Student: The target is thermostable hemolysin from Hyphomicrobiales, possibly one domain of it: MATLVIPEHHRLRGSAERFIREVYEQEYGARLRAFPRRLLVKLGHQGEILCAAGLRTCDEGFFSERYLDTTIESALTRVQGRSVARERIFETSTFASRSPRAVPLFIGQIIDWGENSGFEWSFFTITRRLSTLLDRLGLDLAPLGRADPARIENADSWGSYYEQEPRVYAVNRDCQIGNLAARRRQAVNA

The starting design is a 63-residue minibinder: NFEEEADKLIEEIKEALREGDYEKAIELVIKLFELLKKHGGFSMPNAVGFIVLFWIIRRRARQ

Here is the predicted structure of the unmutated complex.
């Protein structure tokens, strides 16, 4: 297995940042300069980076929290109807891949990291087009609002990113698929 | 066209999930990612949103 946690002083840190920077430049014309303290990368058989993502926690603070009118834990407390501890939330940011086939396993590694670290909620920012696709699959995403470029400094450095109408979403570890959840509830209650 | 191909894949993913065929669902999602990459309208950065689907699949596979 070739999935590695890359802190700021790791020998692969420069390569990981460059990989993410190049993907966002190619996709959006973005000029990213700052990256999460913790990166996760997946390597191919020849040592090339296939996927990378940032994993932000309460110690570092969260990038997409900038778009919210409250803290992320307050927003999620409202969604869940019960107190949500900030320490149980992680943000996946600057997700990048050049290999569609590598993505499912890489996301599985993100999930493993989150579960092994005791996290209960993940949040992230995705475009409207992707959120529409996920809605059609019936997936249990908690919408948290528009990712308004007016909320951040240097929005121009993101190139065309905000033209994609990004929005902030969260998912709980006990999330369900609507159709699957309904069928399972019916079977149990029958 | 792109929209029709994506719609078809989404319906096939939903059917695979209904049947509990999670390996097929994952392969169909990979095809959807390949379609998205080919057409440039979706960037792979957005694939992070599929955390929700893969969390469900992994939890179900443990049962």
């Amino acid at each position: 297995m070739a999935t590695l946690v890359i802190p700021e002083h790791h020998r692969l840190r420069g390569s990981a940042e460059r990989f993410i920077r190049e993907v966002y430049e190619q996709e959006y014309g973005a000029r990213l300069r700052a990256f999460p303290r913790r990166l996760l990368v997946k390597l191919g058989h020849q040592g090339e980076i296939l996927c990378a993502a940032g994993l932000r926690t309460c110690d570092e603070g969260f990038f997409s929290e900038r778009y919210l009118d409250t803290t992320i834990e307050s927003a999620l407390t409202r969604v869940q109807g019960r107190s949500v501890a900030r320490e149980r939330i992680f943000e996946t940011s600057t997700f990048a891949s050049r290999s569609p086939r590598a993505v499912p396993l890489f996301i599985g590694q993100i999930i493993d990291w989150g579960e092994n670290s005791g996290f209960e909620w993940s949040f992230f920012t995705i475009t409207r087009r992707l959120s529409t696709l996920l809605d059609r699959l019936g997936l249990d995403l908690a919408p948290l609002g528009r990712a308004d470029p007016a909320r951040i400094e240097n929005a121009d450095s993101w190139g065309s990113y905000y033209e994609q109408e990004p929005r902030v979403y969260a998912v709980n570890r006990d999330c369900q698929i609507g159709n699957l959840a309904a069928r399972r509830r019916q079977a149990v209650n029958a | 066209n792109f929209e029709e191909e994506a719609d078809k894949l989404i319906e096939e993913i939903k059917e695979a999930l209904r049947e509990g065929d999670y390996e097929k669902a994952i392969e169909l999602v990979i095809k959807l990612f390949e379609l998205l990459k080919k057409h440039g309208g979706f960037s792979m950065p957005n694939a992070v949103g599929f955390i929700v689907l893969f969390w469900i699949i992994r939890r179900r596979a443990r049962q």

How does it sit?

Tutor: Its third helix lays F50, I51, V52, F54 and W55 across a largely hydrophobic surface. Just before them, F42 and N46 meet target L130. Helix 1 lies against target L133, R136 and L137, and helix 2 against target P100 and P104. All structures and outcomes here are computed, not measured.

Student: Is M44→L with V48→P bad news for binding?

Tutor: Yes, predicted binding weakens. In helix 3, L44 settles against target S97 and P100, which methionine only grazed, while P48 keeps valine's contacts with target T92, F95 and F124. Proline may strain the helix, but the mutations' effects cannot be separated.

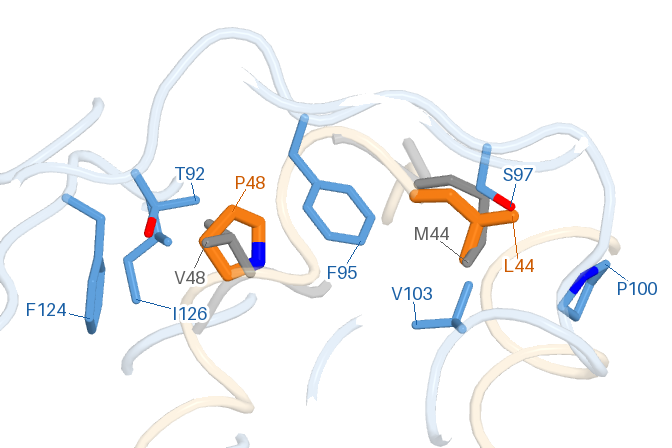
V48→P and M44→L near target T92, F95, S97 and P100, with old side chains gray, new ones orange and target residues blue. Each close-up shows one of several predicted models, with close polar atoms joined by dashes; the text follows the consensus of the predictions, so the two can differ.

Student: I51→H: good idea or bad idea?

Tutor: Bad idea; modelled binding drops. This helix 3 isoleucine touches target T92 and I107, whereas histidine meets target I107, I111 and F124. Those greasy neighbours probably suit a polar ring poorly.

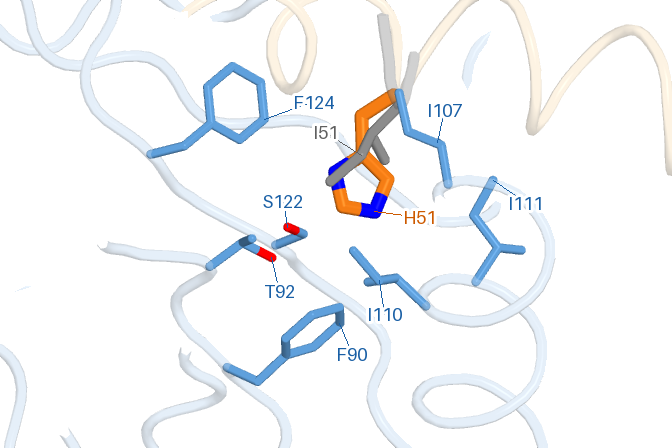
I51→H among target T92, I107, I111 and F124.

Student: Is F54→L tolerated without loss of affinity?

Tutor: No, predicted affinity falls sharply. Leucine still reaches target P104 and I107, but binder E27 and I30 lose hold of target R101. The larger ring may fill space that keeps helices 2 and 3 seated.

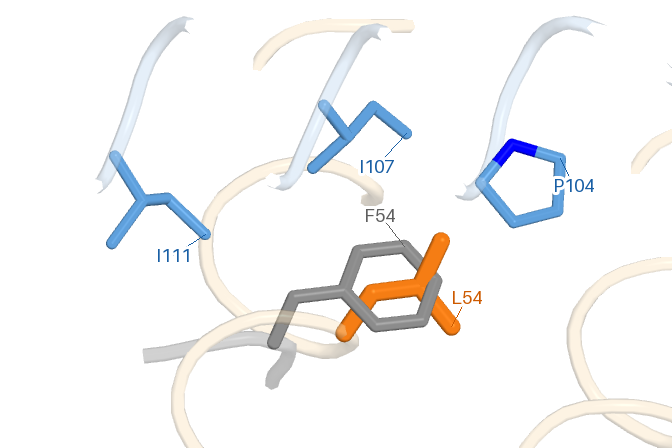
F54→L beside target P104, I107 and I111.

Student: Is R18→K with R58→Y bad news?

Tutor: Neither good nor bad, by prediction. Position 18 in helix 1 has little contact to lose. In helix 3, Y58 trades a salt bridge with target D112 for a hydrogen bond to target P104's backbone. Binder R62 picks up the bridge, perhaps compensating. Neither mutation is kept.

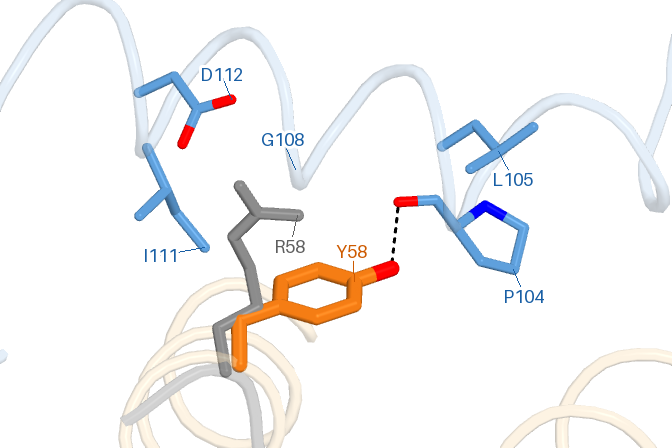
R58→Y near target P104, G108 and D112.

Student: Is F42→S a good idea?

Tutor: A very bad one; computed binding plunges. This loop residue leaves target L130 for target Y28 and a backbone hydrogen bond to target E27. These apparently cannot replace the ring's hydrophobic contact.

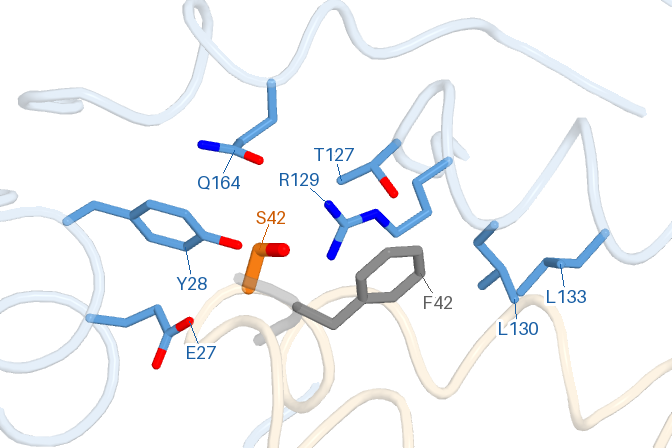
F42→S near target E27, Y28 and L130.

Student: Is N46→D tolerated?

Tutor: Yes, and predicted affinity even improves. Near the start of helix 3, aspartate keeps the hydrogen bonds to target T127's side chain and backbone, losing the one to target Y28. A carboxylate may accept those bonds more strongly or stabilize the helix's first turn. This becomes the best design so far, and the basis for further mutation.

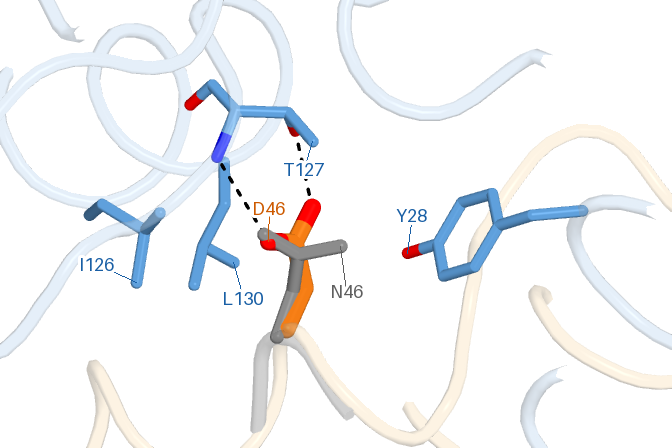
N46→D beside target Y28, T127 and L130.

Student: Is adding F2→K and K37→I bad news?

Tutor: No, it's good news for modelled binding. Position 2 loses a faint contact with target R129. In helix 2, I37 stays against target P100 without lysine's hydrogen bond to target R98's backbone, and binder M44 gains target V103. Isoleucine may suit the proline ring, and lysine the solvent, but neither earns separate credit. Both join D46 in the best design so far.

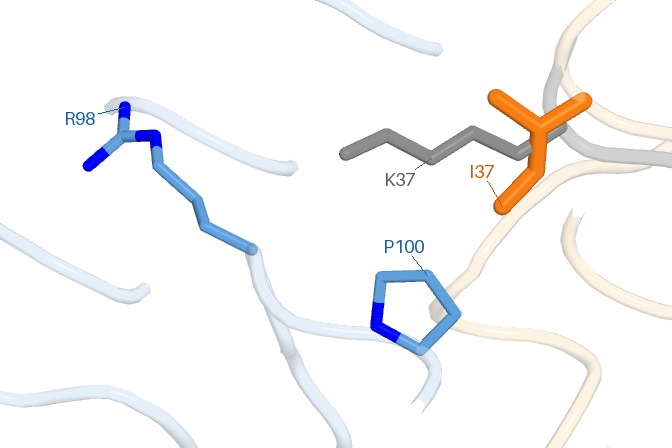
K37→I near target R98 and P100.

Student: K14→R with V52→A: good idea or bad?

Tutor: Neither, really; predicted binding holds steady. In helix 1, R14 adds a hydrogen bond to target L137's backbone. A52 keeps target L141 and V171 but loses target F124 and L139. Binder V48 now touches that phenylalanine, possibly cushioning the loss. The pair is not carried forward.

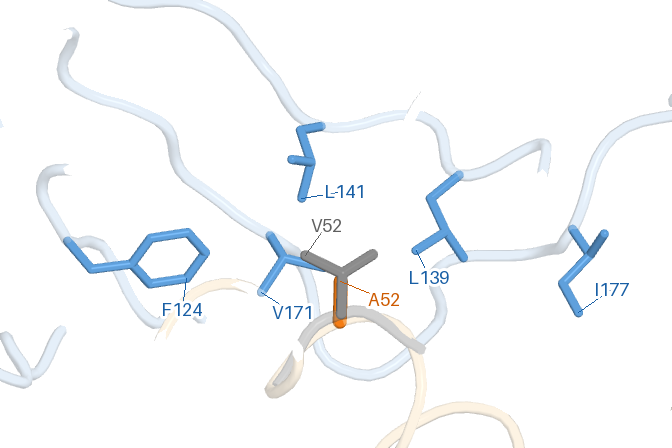
V52→A among target F124, L139, L141 and V171.

Student: Does affinity survive D46→S with V48→Y?

Tutor: No, the computed loss is large. Serine gives up the hydrogen bonds to target T127, while tyrosine exchanges target T92 for F124 and I126. Lost anchoring, added bulk or both could be responsible.

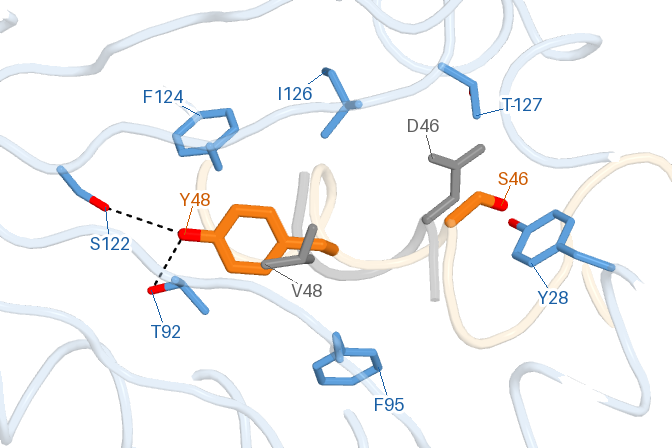
V48→Y and D46→S near target F95, F124, I126 and T127.

Student: Is F42→Y bad news?

Tutor: Yes, very bad for predicted binding. Tyrosine rests on target L130 just as phenylalanine does, so the contacts don't explain it. The hydroxyl may be costly to bury.

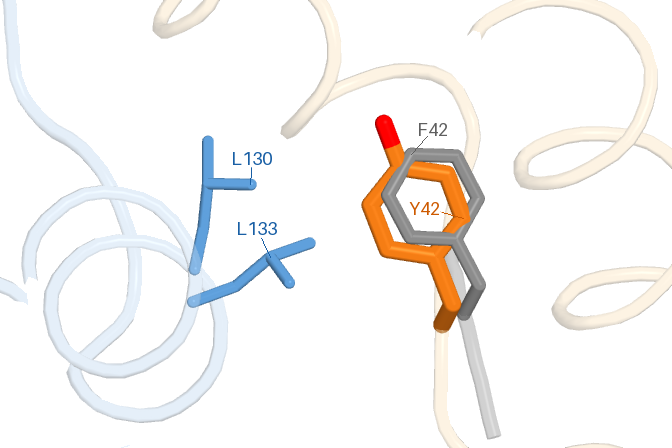
F42→Y beside target L130 and L133.

Student: Are I10→K and L53→F a good idea together?

Tutor: No, modelled binding drops. In helix 1, K10 still touches target L133 and L137 but brings positive charge close to target R136. F53 keeps leucine's contact with target L139. Repulsion is plausible, though the bulkier ring could also contribute.

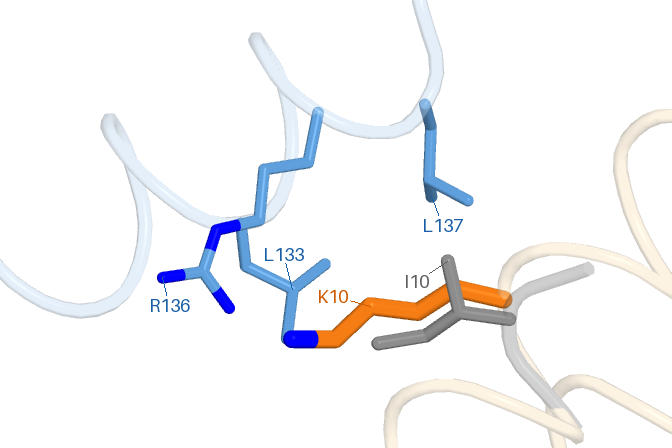
I10→K near target L133, R136 and L137.

Student: Is H39→N tolerated?

Tutor: Yes, with predicted affinity about unchanged. Neither side chain makes lasting contact with the target from this end of helix 2. The best design so far keeps histidine.

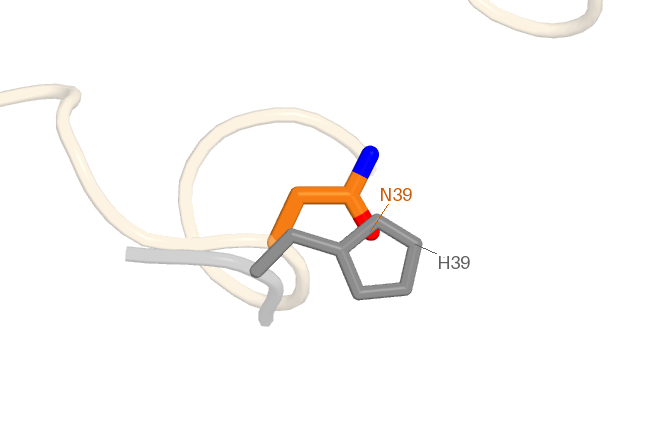
H39→N, with no target residue close enough to draw.

Student: Is F42→T with F50→D bad news?

Tutor: Yes, predicted binding is far worse, and the binder's placement is too uncertain to read new contacts. Previously both rings met target L130, and F50 also covered target L133, L134 and L137. A charge among leucines is probably costly, but losing F42 could be enough.

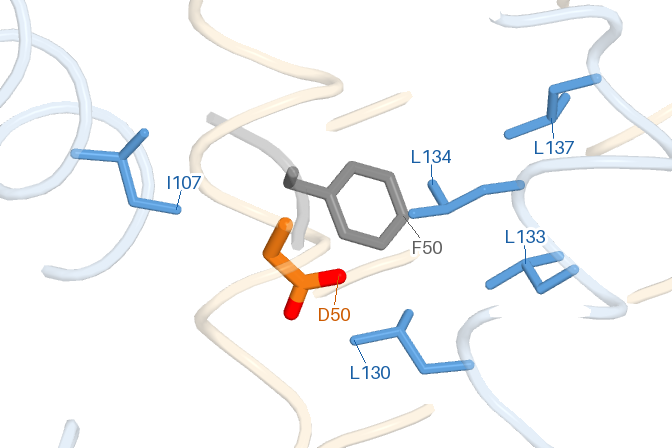
F50→D with target L130, L133, L134 and L137.

Student: L36→V: good idea or bad?

Tutor: Bad; computed binding falls. Either residue in this helix 2 position only brushes target L133. Elsewhere, binder I10 loses that leucine and binder E27 loses its salt bridge to target R101, so L36 may help position the helices.

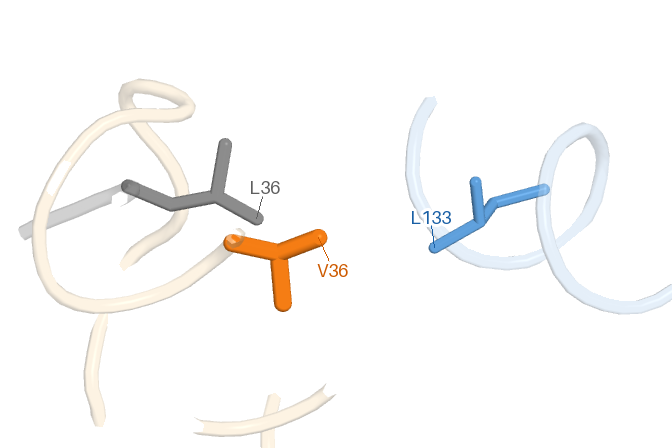
L36→V near target L133.

Student: Are I10→A and I37→G tolerated together?

Tutor: No, expected affinity falls steeply. Alanine scarcely reaches target L133 and L137, and glycine lets go of target P100. Both remove hydrophobic surface, and glycine may also loosen helix 2, so the blame cannot be divided.

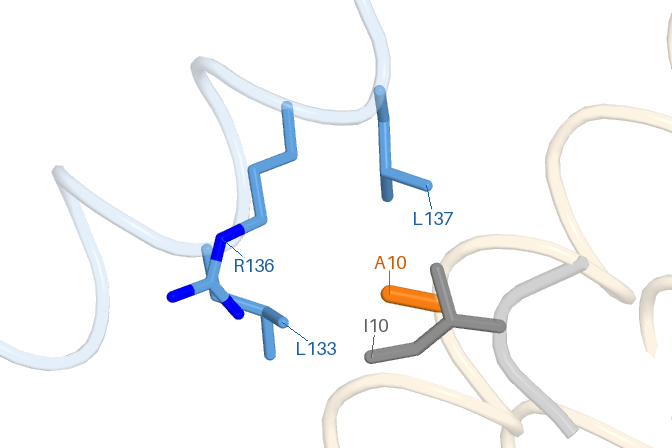
I10→A near target L133, R136 and L137.

Student: Is K14→R alone bad news?

Tutor: Neither good nor bad for predicted binding. Arginine stays against target L137 and adds a hydrogen bond to target R136's backbone, which may be worth little in competition with water. Lysine stays.

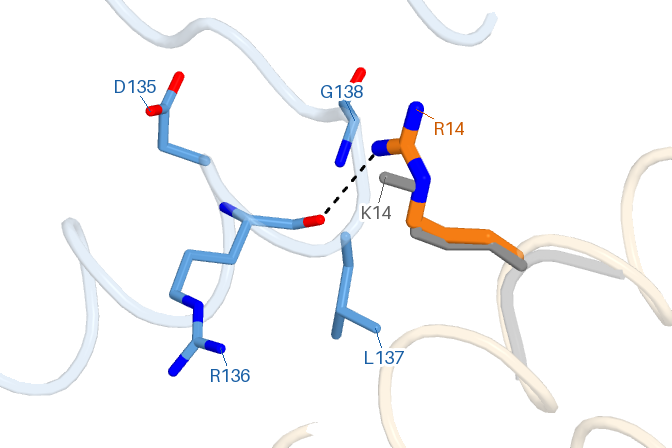
K14→R beside target R136 and L137.

Student: Which design is best overall?

Tutor: The one carrying N46→D, F2→K and K37→I, predicted to bind far better than the start, with a confidently modelled interface: NKEEEADKLIEEIKEALREGDYEKAIELVIKLFELLIKHGGFSMPDAVGFIVLFWIIRRRARQ

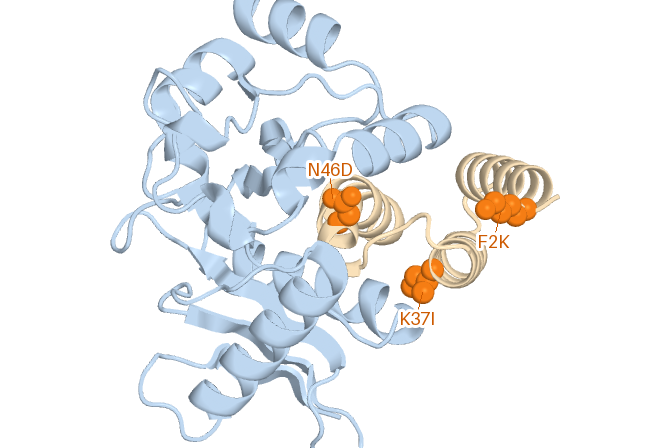
The final complex, target pale blue and binder pale orange, with F2→K, K37→I and N46→D as orange spheres.

Student: So what does this target want from a binder?

Tutor: The predictions favor a broad hydrophobic face. Single mutations support phenylalanine at 42 against target L130, phenylalanine at 54 against target P104 and I107, nonpolar isoleucine at 51, and leucine at 36. Paired mutations suggest, less firmly, keeping I10 and F50 on the target's leucine-rich helix, I37 on target P100, and valine at 48.

Among polar contacts, they favor aspartate at 46, bonded to target T127. Binder W55 and the salt bridges from D7, E27 and R62 also feature, though they go untested. Positions 14 and 39 accept conservative swaps, and 18, 52 and 58 show latitude in pairs. The predictions argue against shrinking the main hydrophobic side chains or making them polar, even by one hydroxyl at 42.